Design review of a nanobody against a DUF86 domain-containing protein

The nanobody covers a largely acidic patch of helices and adjoining loops on its target, a DUF86 domain-containing protein. All structures and binding changes here come from computation, and none is measured in the lab.

Target sequence: MKDEVLSKLEKLQEYLRILRNYRSHSLEDLKKDVTLRGAVERYLEVSIECCLDIGEMIISWERARKPETYREVIEILGEIGVLPGDFADKFAPAAGFRNILVHMYAEIDVERVYLYLQRDLEDIEKFAVFVARYLEELAD

Starting nanobody: QVQLVESGGGLVQAGGSLRLSCAASGSISSGGRVGWYRQAPGKQRELVAAIFATGRTNYADSVKGRFTLSRDNAKNTVYLQMNSLKPEDTAVYYCNVIKRDDYWGQGTQVTVSS

A model of the two together, with the target as the first chain:
Amino acid sequence: MKDEVLSKLEKLQEYLRILRNYRSHSLEDLKKDVTLRGAVERYLEVSIECCLDIGEMIISWERARKPETYREVIEILGEIGVLPGDFADKFAPAAGFRNILVHMYAEIDVERVYLYLQRDLEDIEKFAVFVARYLEELAD
Amino acid sequence: QVQLVESGGGLVQAGGSLRLSCAASGSISSGGRVGWYRQAPGKQRELVAAIFATGRTNYADSVKGRFTLSRDNAKNTVYLQMNSLKPEDTAVYYCNVIKRDDYWGQGTQVTVSS
Repeated sequence: MKDEVLSKLEKLQEYLRILRNYRSHSLEDLKKDVTLRGAVERYLEVSIECCLDIGEMIISWERARKPETYREVIEILGEIGVLPGDFADKFAPAAGFRNILVHMYAEIDVERVYLYLQRDLEDIEKFAVFVARYLEELAD
Repeated sequence: QVQLVESGGGLVQAGGSLRLSCAASGSISSGGRVGWYRQAPGKQRELVAAIFATGRTNYADSVKGRFTLSRDNAKNTVYLQMNSLKPEDTAVYYCNVIKRDDYWGQGTQVTVSS
């Protein structure tokens, strides 16, 4: 479990590095450039999916209650102390945003993608920090 | 809001023992993650011992067999019993609790003289 989560954290850090480079683009750039917009959307999607995958692994390892939704994955991490509860509450809506990116093609609002890129990557980074601390606290 | 107060630090000779206490001023009964960390001058803060929400405990390799973590739920207090102390155990020891927020105590100094 620990090695698998570490591997996913490394991928997540690479995704965040890529997304930070995309912050130099304007909202108008995302509206005009289909290739740029697609790249940003995809990296946001896989970053949030990576967080959810990590969360499911930890929940299973800890034998915590079973999540019924992707949102609950994040909420349970707060309940068991992997994440602070207040942060988990703030971050849990990312599951809904990921669902829009994956399933709701006609509903993807470029402005919402832009704001997530510019304002919300720090939540994904904070998630990674708390998971890294959790892993240091595990036995091998 | 929760405040954590560490106590039990001090000066001790190598081979000696100390017992650190971390008392919570707020509601942190049941759940959450509890840990002890330490930081020596010029070094990064490192894990010493942790109790997970499931009750599982873990110790840093450098302290296994010498340090024992325990919890008294009735007193909202976590203890770190430190035996066979070495000069390399000299550090400021911090209590950490993750529940609604990420809470840290102010730290207690432990100094082990040779």

Numbering is sequential along each chain, without an antibody scheme. Each design modifies the incumbent, the best binder so far, and is compared with it.

In the computational screen, Phe52→Arg with Arg100→Asn is predicted to strengthen binding. In CDR2, Phe52 rests against target Tyr134 and Glu137. Arginine keeps the tyrosine contact, forms salt bridges to Glu62 and Glu137, and hydrogen-bonds to the Gly81 backbone, plausibly suiting this acidic site. In CDR3, Asn100 gives up salt bridges to target Asp86 and Asp89 but hydrogen-bonds to Asp86 and preserves backbone pairing with Gly85 and Asp86. Both replacements carry forward.

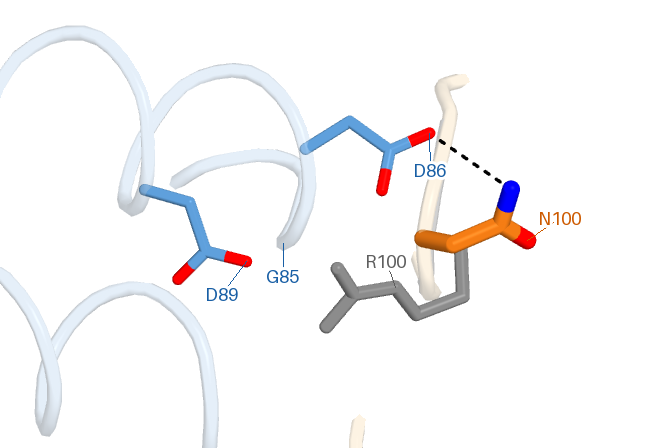
Arg100→Asn beside target Gly85, Asp86 and Asp89, with the old side chain gray, the new one orange and target residues blue. Throughout, dashed lines are the polar contacts of just the one model drawn; a bond that most other predictions lack is treated as absent in the text.

Taken together, Lys99→Gln and Asp101→Gly appear to favor binding in the model. These CDR3 positions behave much as before: 99 pairs its backbone with target Gly85, and 101 only grazes Pro84. Asn100 even loses its side-chain bond to Asp86, so the contacts do not explain the gain. This design becomes the incumbent.

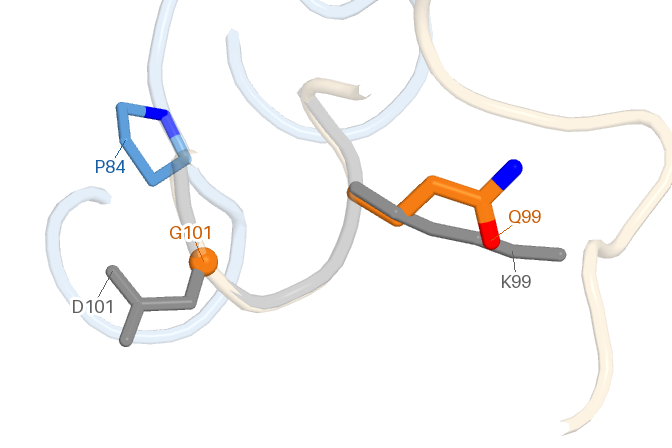
Lys99→Gln and Asp101→Gly near target Pro84.

The Gly32→Leu, Arg52→Lys variant is predicted to bind far worse. In CDR1, Leu32 loses glycine's backbone bond to target Glu79. Lys52 forms a salt bridge to Glu62 but abandons Glu137, Tyr134 and the backbone of Ile80 and Gly81. Positive charge alone may be no substitute for arginine's broad hydrogen-bonding group. Neither replacement is kept.

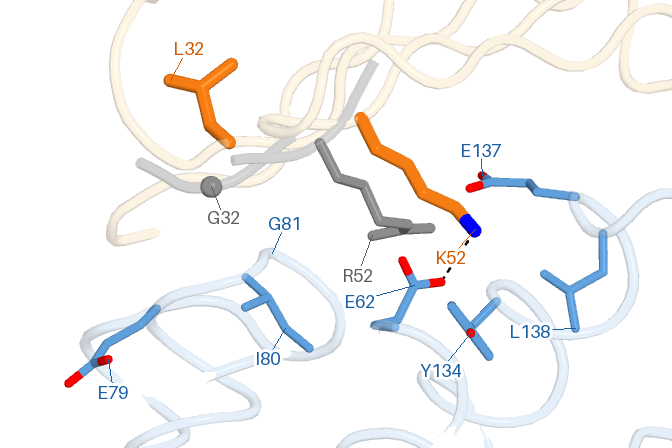
Arg52→Lys and Gly32→Leu with target Glu62, Glu79, Ile80, Gly81, Tyr134 and Glu137.

Carrying Thr54→Ile and Asn96→Ser, the binder is predicted to bind less well than the incumbent. Thr54 in CDR2 hydrogen-bonds to target Glu62 and sits against Ala64 and Ile80, whereas isoleucine, lacking a hydroxyl, makes no lasting contact. In CDR3, the shorter Ser96 loses asparagine's hydrogen bond to target Arg133. Either loss could matter, and the incumbent stands.

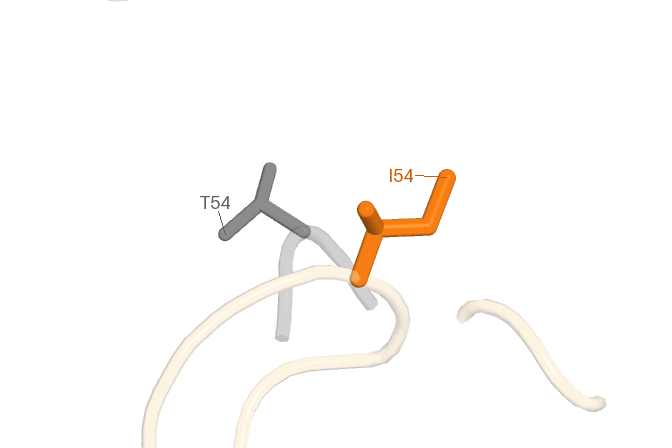
Thr54→Ile, with the old binder laid onto the new pose and no target residue close enough to draw.

The modelled outcome of Arg52→Asn with Asn100→Lys is a much less stable complex. Asn52 hydrogen-bonds only to target Glu62, apparently too short to span arginine's partners. Lys100 retains the backbone pairing and adds a salt bridge to target Asp89, making position 52 the likelier source of the loss. The pair is dropped.

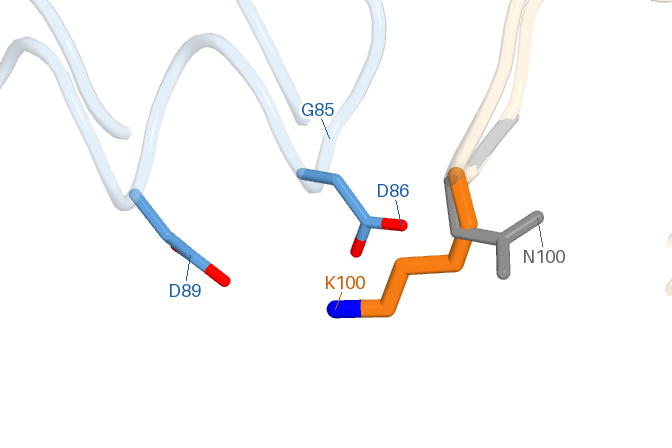
Asn100→Lys beside target Gly85, Asp86 and Asp89.

What Arg33→Lys and Asp102→Leu do to predicted binding is weaken it severely. In the incumbent, Arg33 of CDR1 touches target Gly81 and forms a salt bridge to Glu137, while Asp102 of CDR3 touches Phe130 and forms one to Arg133. Leucine cannot supply that charge pairing, but the variant has no reliable docked position from which to judge new contacts. It is set aside.

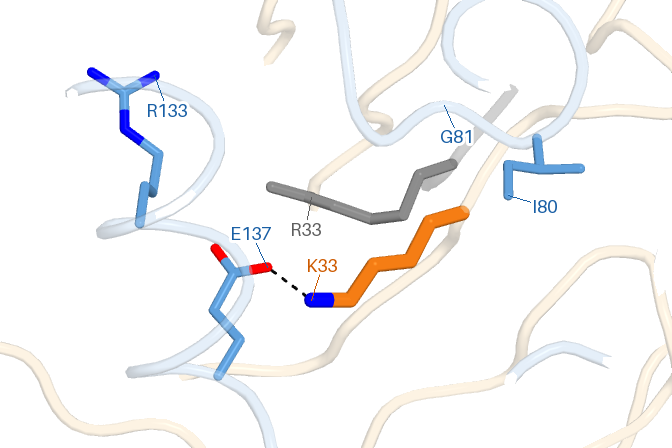
Arg33→Lys with target Ile80, Gly81, Arg133 and Glu137.

Arg56→Gly with Asn100→Ser is predicted by the screen to weaken binding. Glycine removes a CDR2 side chain that lies against target Trp61, bonds to its backbone and pairs with Glu62. Ser100 keeps the backbone bonds to target Gly85 and Asp86, so the missing arginine is the more plausible cause. The incumbent stays.

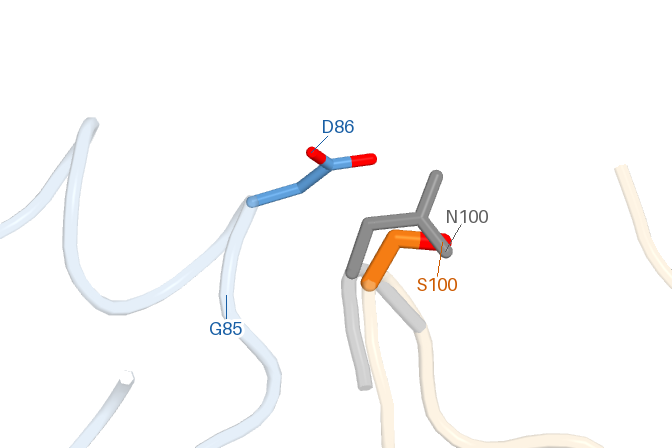
Asn100→Ser beside target Gly85 and Asp86.

As a pair, Arg33→Tyr and Asn96→Gln appear strongly to disfavor binding in the model. Tyrosine lacks the charge for position 33's salt bridge to target Glu137, and glutamine lengthens the side chain that bonds to Arg133. No dependable pose emerges, so these explanations are tentative. Both replacements are discarded.

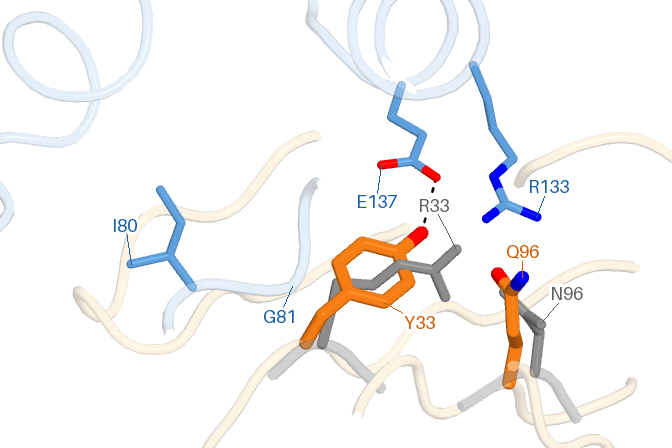
Arg33→Tyr and Asn96→Gln with target Ile80, Gly81, Arg133 and Glu137.

The Arg52→Tyr, Asn100→Arg variant probably binds about equally well, by prediction. Tyr52 lies against target Gly81 and Tyr134 and hydrogen-bonds to Glu137, covering part of arginine's role. Arg100 restores the salt bridges to target Asp86 and Asp89. Tyrosine may be an adequate substitute, or the replacements may offset each other. The incumbent is retained.

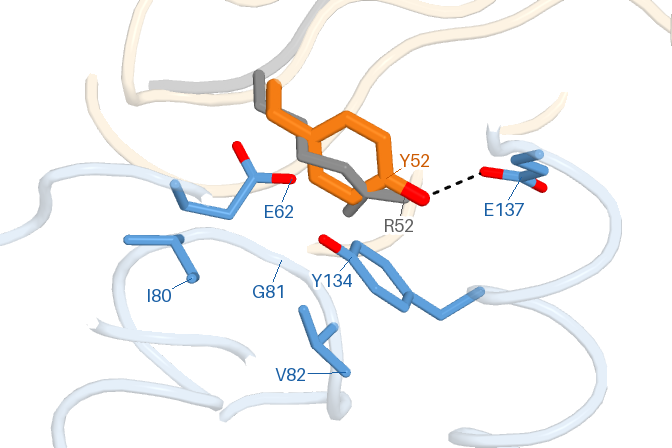
Arg52→Tyr with target Glu62, Ile80, Gly81, Tyr134 and Glu137.

With Asn58→Gly and Ile98→Val, the binder's predicted binding falls far below the incumbent's. Asn58 in CDR2 only brushes target Glu137 and Leu138, and glycine still brushes Glu137. In CDR3, the smaller Val98 keeps target Pro84 but loses Gly81. Binder residues 32, 37 and 52 also shed contacts, suggesting a wider loosening that the small local changes do not readily explain. Neither replacement carries forward.

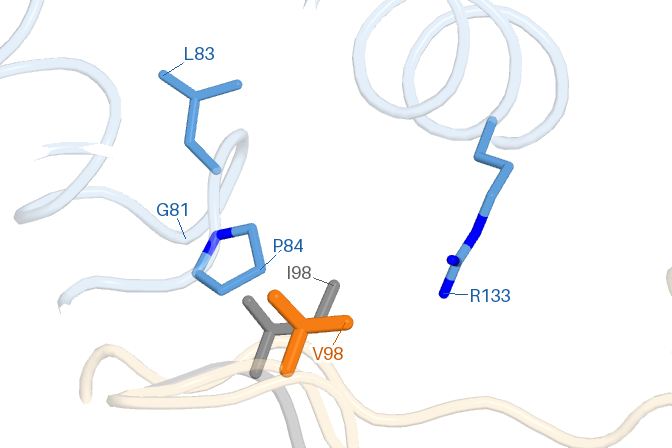
Ile98→Val with target Gly81, Leu83, Pro84 and Arg133.

For Asn96→Lys with Asp102→Glu, the computed outcome is a greatly destabilized complex. Lys96 trades the hydrogen bond to target Arg133 for a salt bridge to Glu137, which the binder's Arg33 and Arg52 already engage in the incumbent. Glu102 still pairs with Arg133 but loses Phe130. Crowded positive charge may contribute. The incumbent holds.

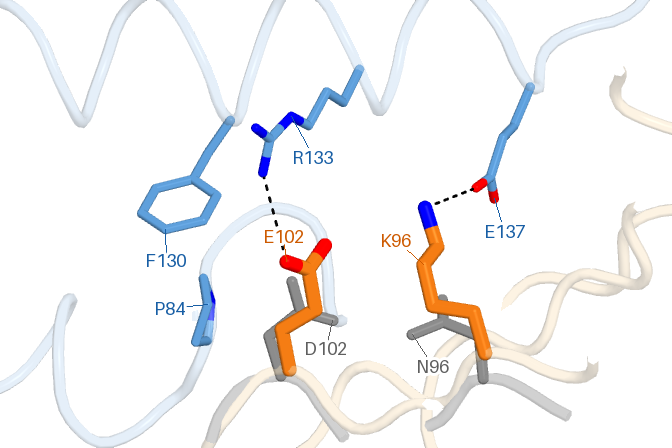
Asp102→Glu and Asn96→Lys with target Pro84, Phe130, Arg133 and Glu137.

What Gly31→Ala and Arg33→Lys are expected to do to binding is strengthen it. In CDR1, Ala31 loses a glancing contact with target Glu79. Lys33 releases Gly81, keeps the Glu137 salt bridge and remains near the like-charged Arg133. Contacts also disappear at binder positions 32, 98 and 102, leaving the gain unexplained. Since Lys33 is tolerated here, Leu102 becomes the likelier cause of the earlier loss. This design is the new incumbent.

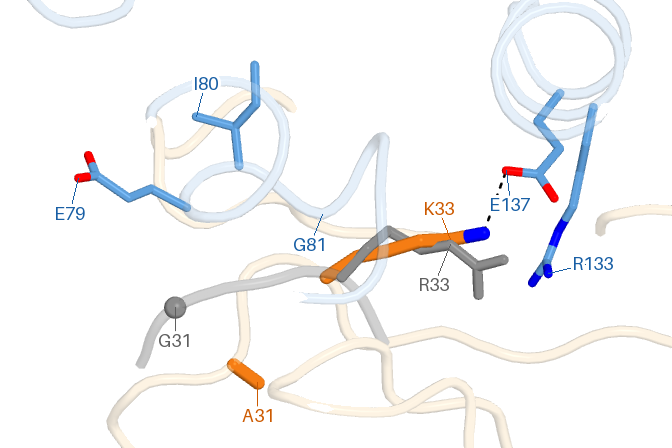
Arg33→Lys and Gly31→Ala with target Glu79, Ile80, Gly81, Arg133 and Glu137.

In the screen, Ala53→Gly with Asp102→Glu is predicted to weaken binding. Gly53 in CDR2 loses a faint contact with target Ile80 and still skims Glu79, while Glu102 preserves the Arg133 salt bridge. The contacts say little, though both replacements add flexibility, which could carry a cost. Neither is adopted.

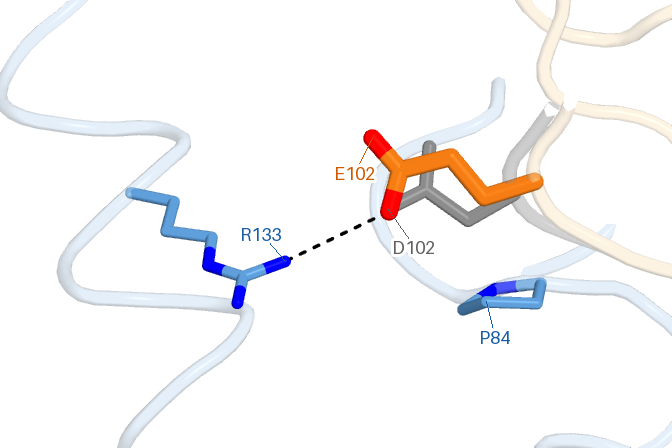
Asp102→Glu near target Pro84 and Arg133.

Together, Lys33→Ile and Asp102→Gly appear to disfavor binding heavily in the prediction. Ile33 exchanges the salt bridge to target Glu137 for packing against Gly81, Tyr134 and Leu138, and Gly102 lets go of Arg133. The binder shifts, and its Arg52 loses hold of the Ile80 and Gly81 backbone. Nonpolar contact seems a poor substitute for these charge pairs. The incumbent remains.

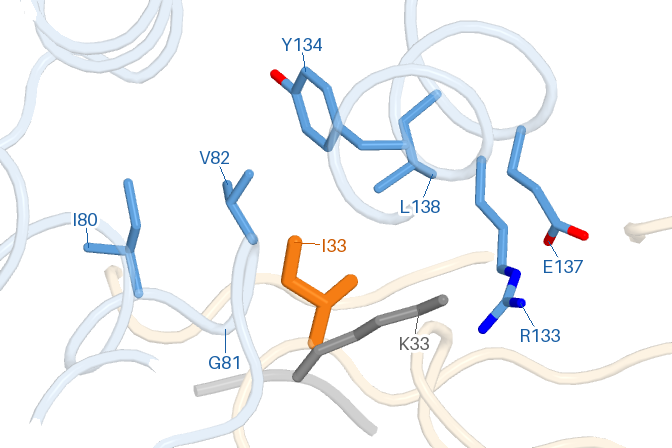
Lys33→Ile with target Ile80, Gly81, Arg133, Tyr134, Glu137 and Leu138.

The Thr54→Leu, Ile98→Tyr variant is modelled as binding much worse. Leu54 still touches target Ala64 and Ile80 but cannot hydrogen-bond to Glu62. Tyr98 extends from target Gly81 onto Leu83 and Pro84, while the binder's Asn96 loses its bond to Arg133. The added bulk may disturb neighboring polar contacts. The pair is not kept.

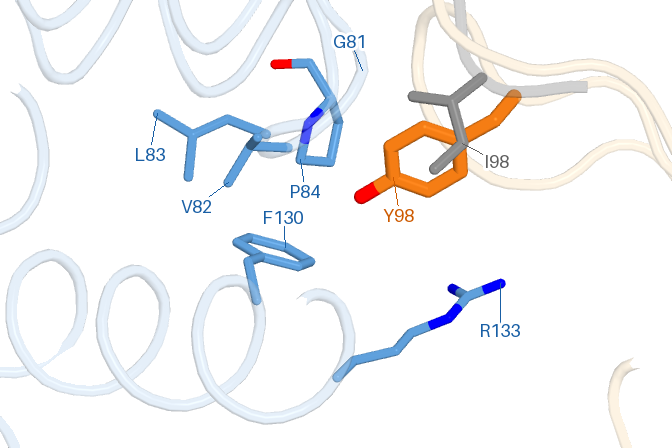
Ile98→Tyr with target Gly81, Leu83, Pro84, Phe130 and Arg133.

The best design overall carries Gly31→Ala, Arg33→Lys, Phe52→Arg, Lys99→Gln, Arg100→Asn and Asp101→Gly. It is predicted to bind far better than the starting nanobody, with a confidently modelled interface.

Final nanobody: QVQLVESGGGLVQAGGSLRLSCAASGSISSAGKVGWYRQAPGKQRELVAAIRATGRTNYADSVKGRFTLSRDNAKNTVYLQMNSLKPEDTAVYYCNVIQNGDYWGQGTQVTVSS

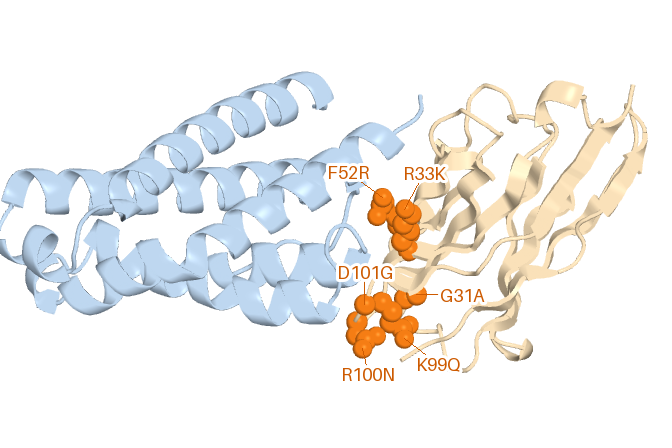
The final complex, with the target pale blue, the binder pale orange and side chains that differ from the start as orange spheres.

Because replacements come in pairs, preferences at single positions are inferences. Around target Glu137 and Glu62, the predictions favor positive charge and hydrogen-bond donors: lysine or arginine at binder position 33, arginine at 52 (with tyrosine a possible alternative), threonine at 54 and arginine at 56. Framework Tyr37 and Leu47 also contact Glu137. Opposite target Arg133, they favor the binder's short, polar Asn96 and Asp102, and against target Gly81 a medium-sized isoleucine at 98. Binder positions 99 and 100 hold target Gly85 and Asp86 through backbone bonds that survive every side chain tried there. The predictions argue against lysine or asparagine at 52, lengthening or shortening 96, resizing 98, and trading the polar groups at 33, 54 or 102 for hydrophobic ones.